# Nanobody mutations at the interface with a Desulfitobacterium metallireducens protein

The target is an RNA polymerase alpha subunit C-terminal domain-containing protein from Desulfitobacterium metallireducens, and the binder is a 122-residue nanobody. All complexes described here are computed, and so are the binding outcomes; none is measured.

Target sequence: MGLVEEDNEWEESCSMVIEGKATRFICDLCQKEYSTREAAEKCQEWCQRFVDSPNLTNLKLSPRVFNALYRAKIYTVSDLKKHSEEELLVIEGFGRKSVLEVREKLKQYEEVL

Starting nanobody: QVQLVESGGGVVQAGGSLRLSCAASGSEYVVLQLAWYRQAPGNVRRLVAAIDVLVGVTNYEDSVRGRFTISRDNAENTVSLQMNSLKPEDTAIYYCNVVSIDFETEYLYFSWGQGTQVTVSS

Computed backbone of the complex, before any changes:
């Protein structure tokens, strides 16, 4: 409640700072806290994309390959698997070395499952 | 833009413990992964431990498994590394890392702290 409020109607001999309780908004998927509802809702929107398939950090890809996939709007392991290697070669910044990295990391990921 | 502040480094005798902490500031991003890396003199920066923010799956470098524990405080968006049974070979600069997506640009960022020194004396 903080300052804004109604208790300024009485005239005590001293004015006091009243500690207000800050409202926190929580993304219910990843539990991150935000000061605004709008930010928590945006977080939930992104997190919803990862509910049914892990995000790509789980593959241990190099940052360059990871970022190229994200720019192409390939966000999850499931998204990545839907693309053929020929389709991946069309992605800006993606050459045969990147495709081989993806193939190797997907293989390693599935062996550990 | 995520900004990271590490703390908790220092000098400790072999067999001792330290707890590193990293606070991430900023509110306009989704966090995908929180991690600790380390860099010993003359070497490249290497992953020590990581945690997937949504599912909580952890990953550790083999040499620290069983001795180090990564954890996340959801309320404060803080990641910690509890380091037990420290060895001289754990001496390094430890860096906090966050992988995030900025809400506005939708770009993916790898954000780094400035590093905190850990020195394990024998």
């Amino acid at each position: 409640m903080g300052l804004v409020e109604e208790d300024n109607e009485w005239e005590e001999s001293c004015s006091m700072v009243i500690e207000g309780k800050a409202t926190r908004f929580i993304c219910d998927l990843c539990q991150k806290e935000y000061s605004t509802r709008e930010a928590a809702e945006k977080c939930q929107e992104w997190c919803q994309r990862f509910v049914d398939s892990p995000n790509l950090t789980n593959l241990k890809l190099s940052p360059r390959v990871f970022n190229a996939l994200y720019r192409a709007k390939i966000y999850t392991v499931s998204d990545l698997k839907k693309h053929s290697e020929e389709e991946l070669l069309v992605i800006e910044g993606f050459g045969r070395k990147s495709v081989l990295e993806v193939r190797e990391k997907l293989k390693q990921y599935e062996e550990v499952l | 833009q995520v900004q990271l502040v590490e703390s908790g480094g220092g000098v400790v005798q072999a067999g001792g413990s330290l707890r590193l902490s990293c606070a991430a500031s900023g509110s306009e991003y989704v966090v995908l992964q929180l991690a600790w890396y380390r860099q010993a003199p003359g070497n490249v920066r290497r992953l020590v431990a990581a945690i997937d923010v949504l599912v909580g799956v952890t990953n550790y470098e083999d040499s620290v498994r069983g001795r180090f524990t990564i954890s996340r405080d959801n309320a404060e968006n803080t990641v910690s590394l509890q380091m037990n049974s420290l060895k001289p070979e754990d001496t390094a600069i430890y860096y906090c890392n966050v992988v995030s997506i900025d809400f506005e640009t939708e770009y993916l960022y790898f954000s780094w702290g400035q590093g905190t020194q850990v020195t394990v004396s024998s």

Numbering is sequential along each chain, without an antibody scheme. In the starting design, CDR1 lies against target Lys32, Cys43, Trp46, Phe50 and Thr57. In CDR2, Asp52 hydrogen-bonds to target Asn55 and Asn58, while Leu54 rests on target Leu29, Cys30, Cys47 and Phe50. CDR3 stretches from target Tyr34 across Trp46 to Pro63, Phe66 and Tyr70.

Mutations always refer to the nanobody. Each mutant is made from, and compared with, the working design, meaning the best one up to that point.

## CDR3 and CDR1 around target Trp46 and Lys32

In our computational screen, p.Ile101Val is predicted to strengthen binding, and it enters the working design. Valine, a branched hydrophobic residue one carbon smaller than isoleucine, touches the same target rings, Trp46 and Tyr70. It may fit them more comfortably, but the unchanged contacts do not explain the gain.

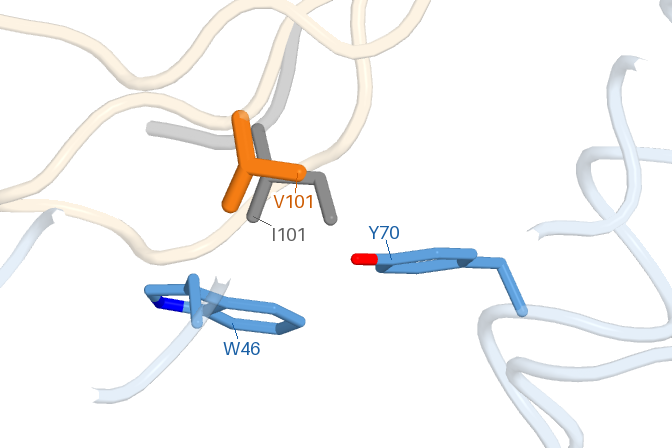
The p.Ile101Val site with target Trp46 and Tyr70, showing the old side chain in gray, the new one in orange and target residues in blue. These views use one predicted model apiece and draw its polar contacts as dashes; the description keeps to bonds found in a majority of the models.

The p.Tyr29Ser mutation is expected to weaken binding greatly and is discarded. Tyr29 lies against target Lys32 and makes a backbone hydrogen bond to target Tyr34, whereas serine only grazes Lys32. Nanobody Val30 also leaves target Cys43 and Trp46, and framework Arg72 loses its hydrogen bond to the target Cys30 backbone. The large ring may therefore help hold CDR1 in position.

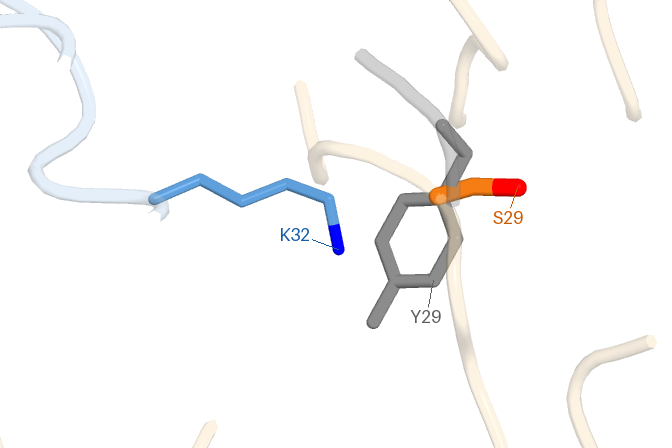
The p.Tyr29Ser site with target Lys32.

The p.Leu32Phe/p.Val53Asp variant shows poorer predicted binding and is not kept. Leu32 rests on target Phe50; phenylalanine extends this to Trp46, Asn55, Thr57, Phe66 and Tyr70, but nanobody Tyr29 loses its contacts. Asp53, like valine, hardly reaches target Cys30 and adds a charge with no evident partner. Either mutation could be responsible.

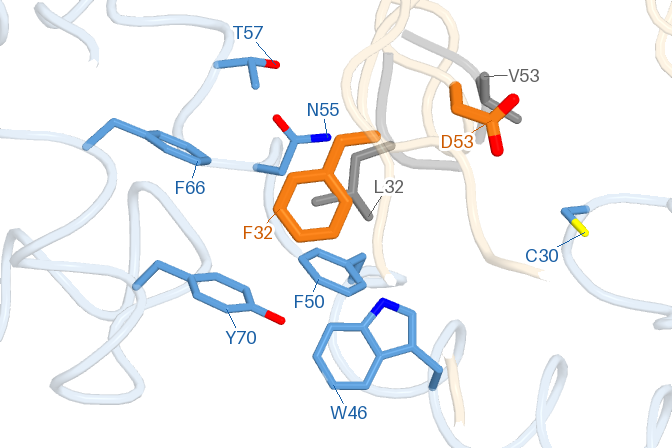
The p.Leu32Phe/p.Val53Asp sites with target Cys30, Trp46, Phe50, Asn55, Thr57, Phe66 and Tyr70.

## CDR2 and CDR3 along the target Cys43–Val51 helix

In the p.Val55Arg/p.Phe103Leu variant, the predicted association is stronger than in the working design, and both mutations are adopted. Val55 has no stable contact, but the long arginine donates hydrogen bonds to the backbone of target Phe50 and Val51 and lies against target Pro54. Leu103 retains phenylalanine's contacts with target Tyr34, Ala39, Lys42 and Cys43. Arginine's reach is a plausible source of the gain, although neither mutation is tested alone.

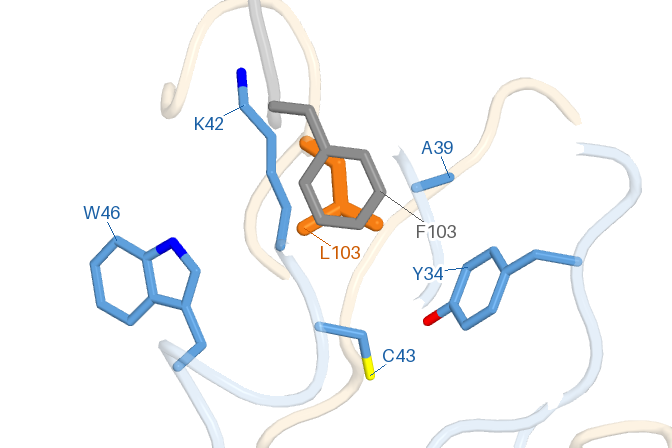
The p.Phe103Leu site with target Tyr34, Ala39, Lys42, Cys43 and Trp46.

Per the model, p.Asp52Trp/p.Leu103Met probably lowers affinity sharply, and the pair is rejected. The mutant cannot be placed reliably on the target, so its contacts are unknown. Tryptophan replaces a small carboxylate, hydrogen-bonded to target Asn58, with a bulky ring that may not fit. Methionine is a milder change from leucine, but its share cannot be separated.

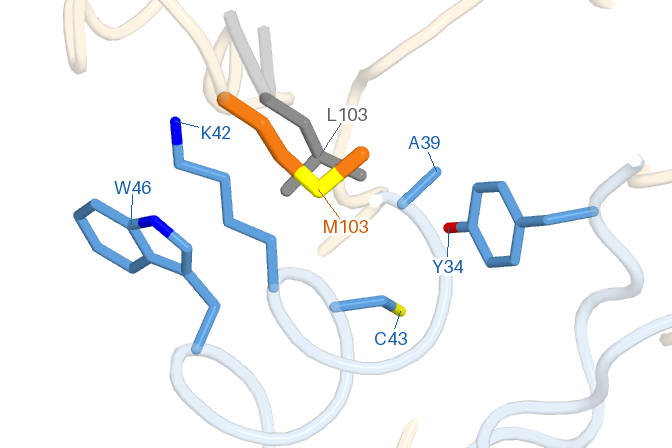
The p.Leu103Met site with target Tyr34, Ala39, Lys42, Cys43 and Trp46.

Our screen predicts that p.Leu54Ile/p.Leu108Ala strengthens binding, and this becomes the working design. Ile54 keeps target Cys47 and Phe50 but gives up Leu29 and Cys30. Ala108 keeps target Phe66 and Tyr70 but gives up Asn67. Elsewhere, nanobody Leu32 gains target Thr57, while Arg55 loses its bond to the target Phe50 backbone. The thinner contacts do not explain the improvement, though compact side chains might let the loops settle more easily.

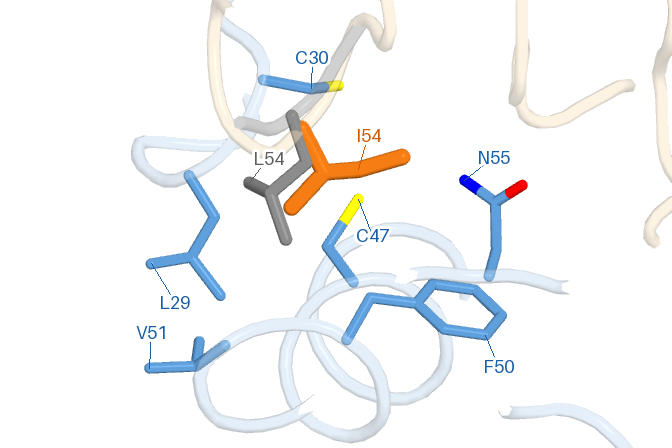
The p.Leu54Ile site with target Leu29, Cys30, Cys47, Phe50, Val51 and Asn55.

## The target surface from Phe50 to Phe66

The p.Leu32Ile/p.Phe110Asp pair is expected to weaken binding and is set aside. Ile32 preserves leucine's contacts with target Phe50, Asn55 and Thr57 and adds a backbone hydrogen bond to Asn55. Phe110 covers target Pro63 and Phe66, whereas aspartate makes no lasting contact. A short, charged side chain is a poor match for these nonpolar rings.

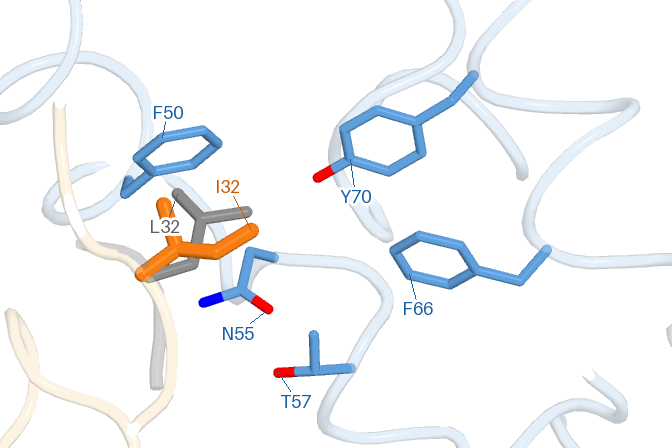
The p.Leu32Ile site with target Phe50, Asn55, Thr57, Phe66 and Tyr70.

The single p.Leu32Ile variant shows essentially unchanged predicted binding, so leucine stays. Here isoleucine keeps target Thr57 and trades Phe50 and Asn55 for Trp46, remaining in a largely hydrophobic setting. Its neutrality points to p.Phe110Asp as the cause of the preceding loss.

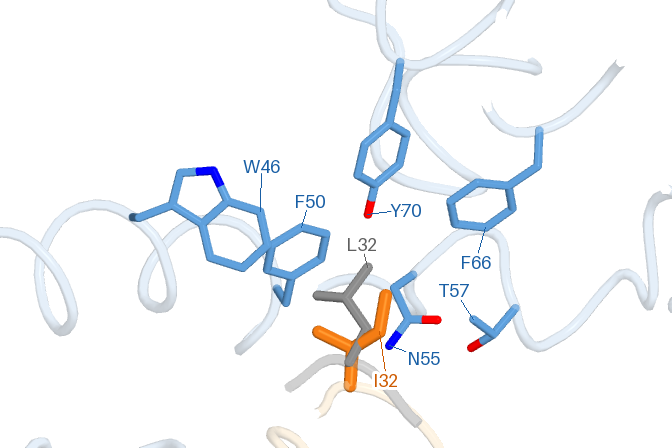
The lone p.Leu32Ile mutation with target Trp46, Phe50, Asn55, Thr57, Phe66 and Tyr70.

In the p.Leu32Glu/p.Phe110Leu variant, the modelled association is weaker, and the working design stands. Glutamate hydrogen-bonds to target Trp46 and Tyr70 but abandons Phe50, Asn55 and Thr57. Leu110 reaches target Pro63 but not Phe66. The new bonds may not repay the cost of placing a charge among aromatic rings, and the lost Phe66 contact may also matter.

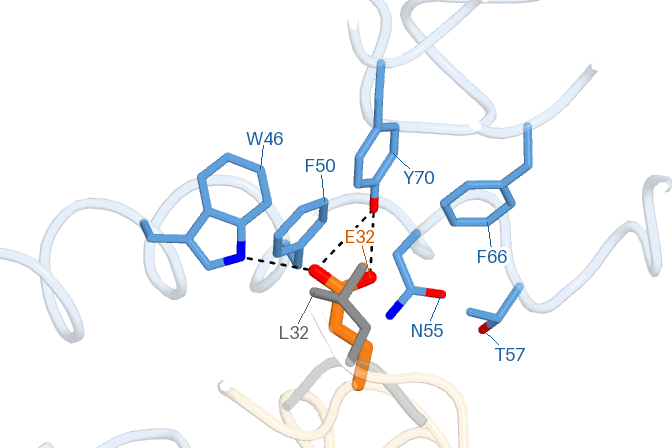
The p.Leu32Glu site with target Trp46, Phe50, Asn55, Thr57, Phe66 and Tyr70.

## CDR1 between target Lys32 and Thr57

Per the model, p.Ser27Ala/p.Val30Tyr probably does little to affinity, and it is not carried forward. Ala27 lacks the backbone hydrogen bond that Ser27 makes to target Lys32, while Tyr30 covers target Cys43 and Trp46 as valine does. Position 30 appears to have room for a ring, although opposing effects could be cancelling.

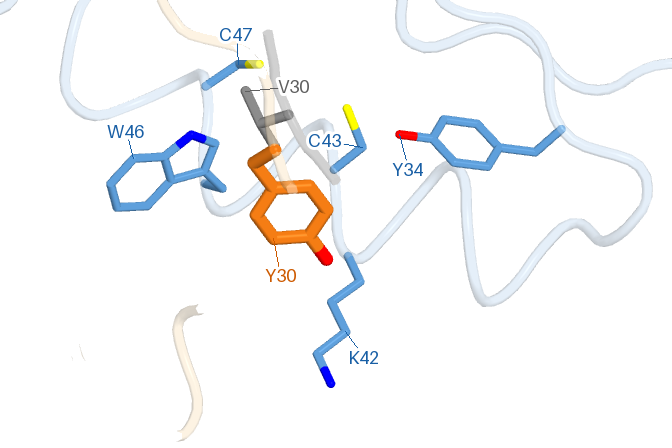
The p.Val30Tyr site with target Tyr34, Lys42, Cys43, Trp46 and Cys47.

In the computational screen, p.Val31Phe/p.Gln33Asn is predicted to strengthen binding, and both mutations are retained. Phe31 gives up valine's contact with target Lys32. The shorter Asn33 still lies against target Thr57 but hydrogen-bonds to the residue's side chain, where glutamine bonds to its backbone. Nanobody Leu32 gains target Trp46 and a backbone bond to Asn55, suggesting that CDR1 reseats. Tyr29 loses its contacts with target Lys32 and Tyr34, so those alone are unlikely to explain the earlier serine result.

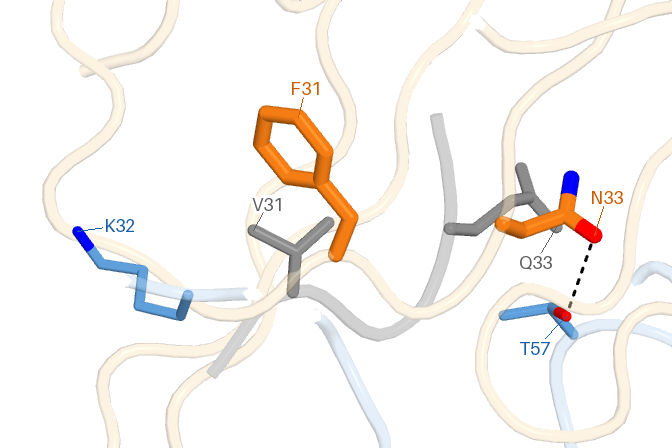
The p.Val31Phe/p.Gln33Asn sites with target Lys32 and Thr57.

The p.Val30Thr/p.Phe110Val pair is expected to weaken binding severely and is dropped. Val30 now sits on target Cys30 and Trp46, which the similarly shaped but more polar threonine only brushes. Val110 holds neither target Pro63 nor Phe66. Both sites lose hydrophobic contact, and nanobody Glu106 also loses its hydrogen bond to target Trp46, so no single cause can be assigned.

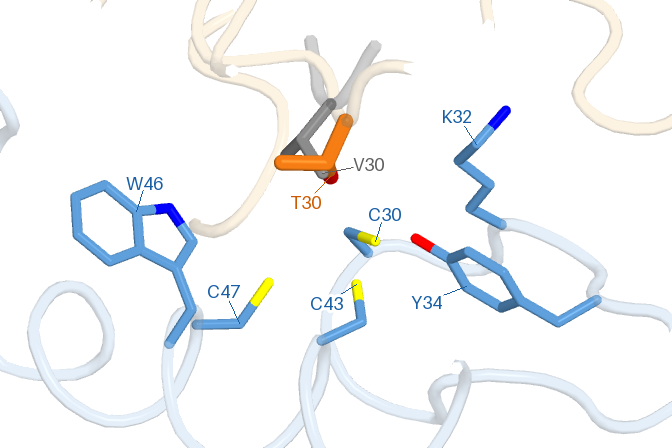
The p.Val30Thr site with target Cys30, Lys32, Tyr34, Cys43, Trp46 and Cys47.

## CDR3 and CDR1 around target Trp46, Asn67 and Lys73

The p.Glu106Asp variant shows poorer predicted binding, and glutamate remains. Glu106 hydrogen-bonds to target Trp46 and Tyr75, lies against Tyr75 and forms a salt bridge with target Lys73. Aspartate stays in touch with Trp46 only. Because the charge is the same, the missing methylene probably leaves the carboxylate short of its other partners.

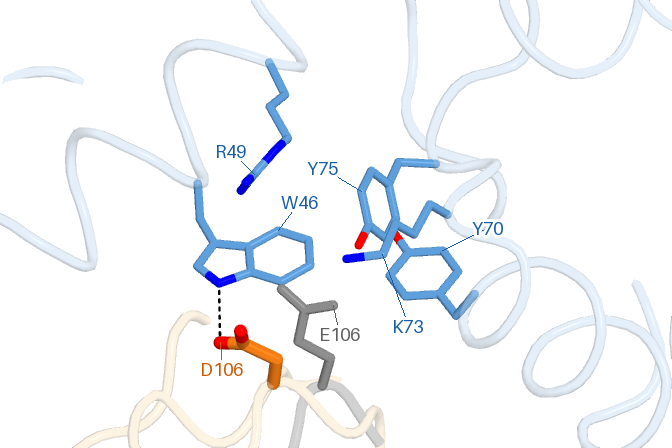
The p.Glu106Asp site with target Trp46, Arg49, Tyr70, Lys73 and Tyr75.

In the p.Glu28Met/p.Leu32Phe variant, the predicted association is much weaker than in the working design, which is retained. Position 28 is marginal either way, with glutamate skimming target Lys32 and methionine skimming target Ala39. Leu32 by now touches target Trp46, Phe50, Thr57, Phe66 and Tyr70 and bonds through its backbone to Asn55. Phenylalanine touches only Trp46, Phe50 and Asn55, without that bond. Both mutants containing Phe32 fare worse, suggesting a poor fit, though neither isolates it.

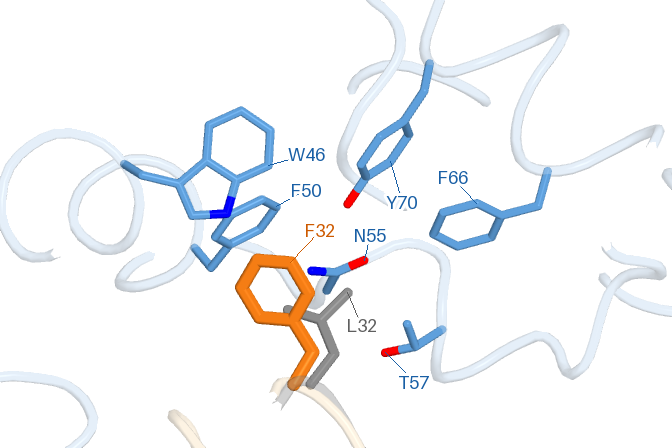
The p.Leu32Phe site with target Trp46, Phe50, Asn55, Thr57, Phe66 and Tyr70.

Per the model, p.Tyr107Trp probably does not alter affinity appreciably, and tyrosine is kept. Both rings lie against target Asn67, and the larger indole finds no additional partner. Either flat side chain seems sufficient to cover this spot.

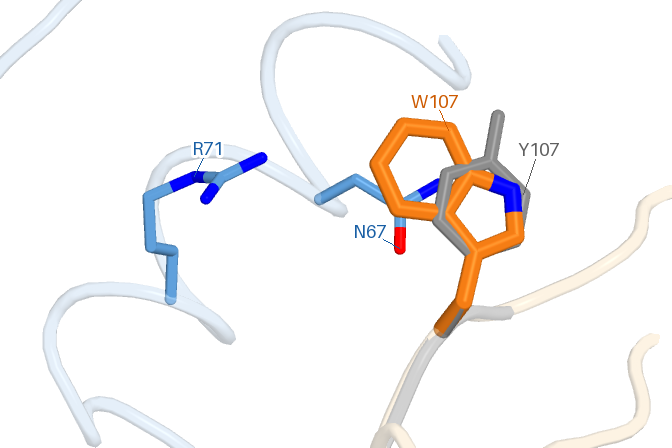
The p.Tyr107Trp site with target Asn67 and Arg71.

Our screen predicts that p.Leu32Ile/p.Tyr107Thr weakens binding, and it is not adopted. Ile32 keeps target Trp46, Thr57 and the backbone bond to Asn55 but loses Phe50, Phe66 and Tyr70. The small Thr107 scarcely reaches target Asn67. The earlier neutrality of p.Leu32Ile hints that the missing ring is responsible, but leucine has since gained contacts and may be harder to replace.

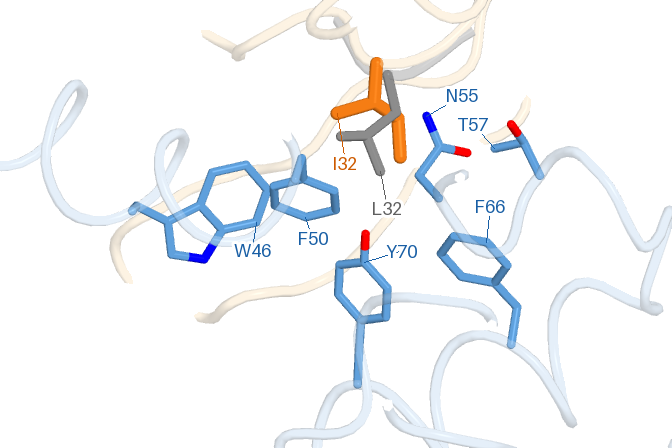
The p.Leu32Ile site with target Trp46, Phe50, Asn55, Thr57, Phe66 and Tyr70.

## The assembled interface

The best design carries p.Val31Phe/p.Gln33Asn/p.Leu54Ile/p.Val55Arg/p.Ile101Val/p.Phe103Leu/p.Leu108Ala. It is predicted to bind far better than the starting nanobody, and its interface is modelled with confidence.

Final nanobody: QVQLVESGGGVVQAGGSLRLSCAASGSEYVFLNLAWYRQAPGNVRRLVAAIDVIRGVTNYEDSVRGRFTISRDNAENTVSLQMNSLKPEDTAIYYCNVVSVDLETEYAYFSWGQGTQVTVSS

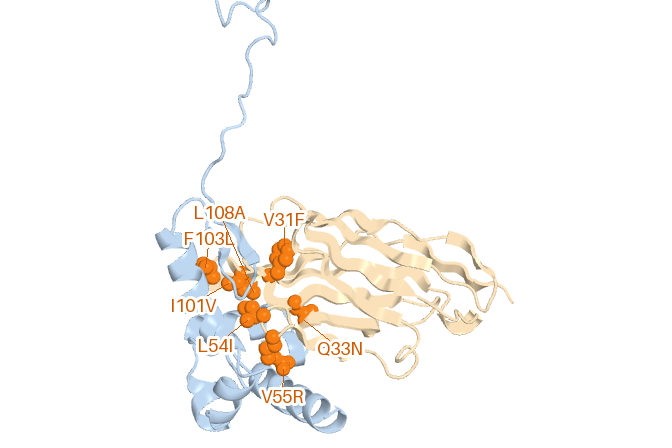
The whole final complex, with the target in pale blue, the nanobody in pale orange and side chains that differ from the start as orange spheres.

The predictions favor moderately sized aliphatic side chains over the target's aromatic surface. Nanobody Leu32 is central, spanning target Trp46, Phe50, Phe66 and Tyr70. Val30, Val101 and Leu103 surround target Trp46, Ile54 covers target Cys47 and Phe50, and alanine suffices at 108. Aromatic rings are favored at 110, against target Pro63 and Phe66, and probably at 107, against target Asn67. Tyr29 is worth keeping despite having no steady contact in the final complex.

Polar positions appear to need the proper reach: Glu106 for target Lys73 and Tyr75, Asn33 for target Thr57, and Asp52 for target Asn55 and Asn58. Arg55 ends up lying against target Val51 and Pro54.

The predictions disfavor serine at 29, a shorter acid at 106 and a charge at 110. With less certainty, since these come from paired mutations, they also disfavor phenylalanine or glutamate at 32, tryptophan at 52, threonine at 30 or 107, and smaller hydrophobic residues at 110. Additional contacts alone are no reliable guide to better predicted binding on this target.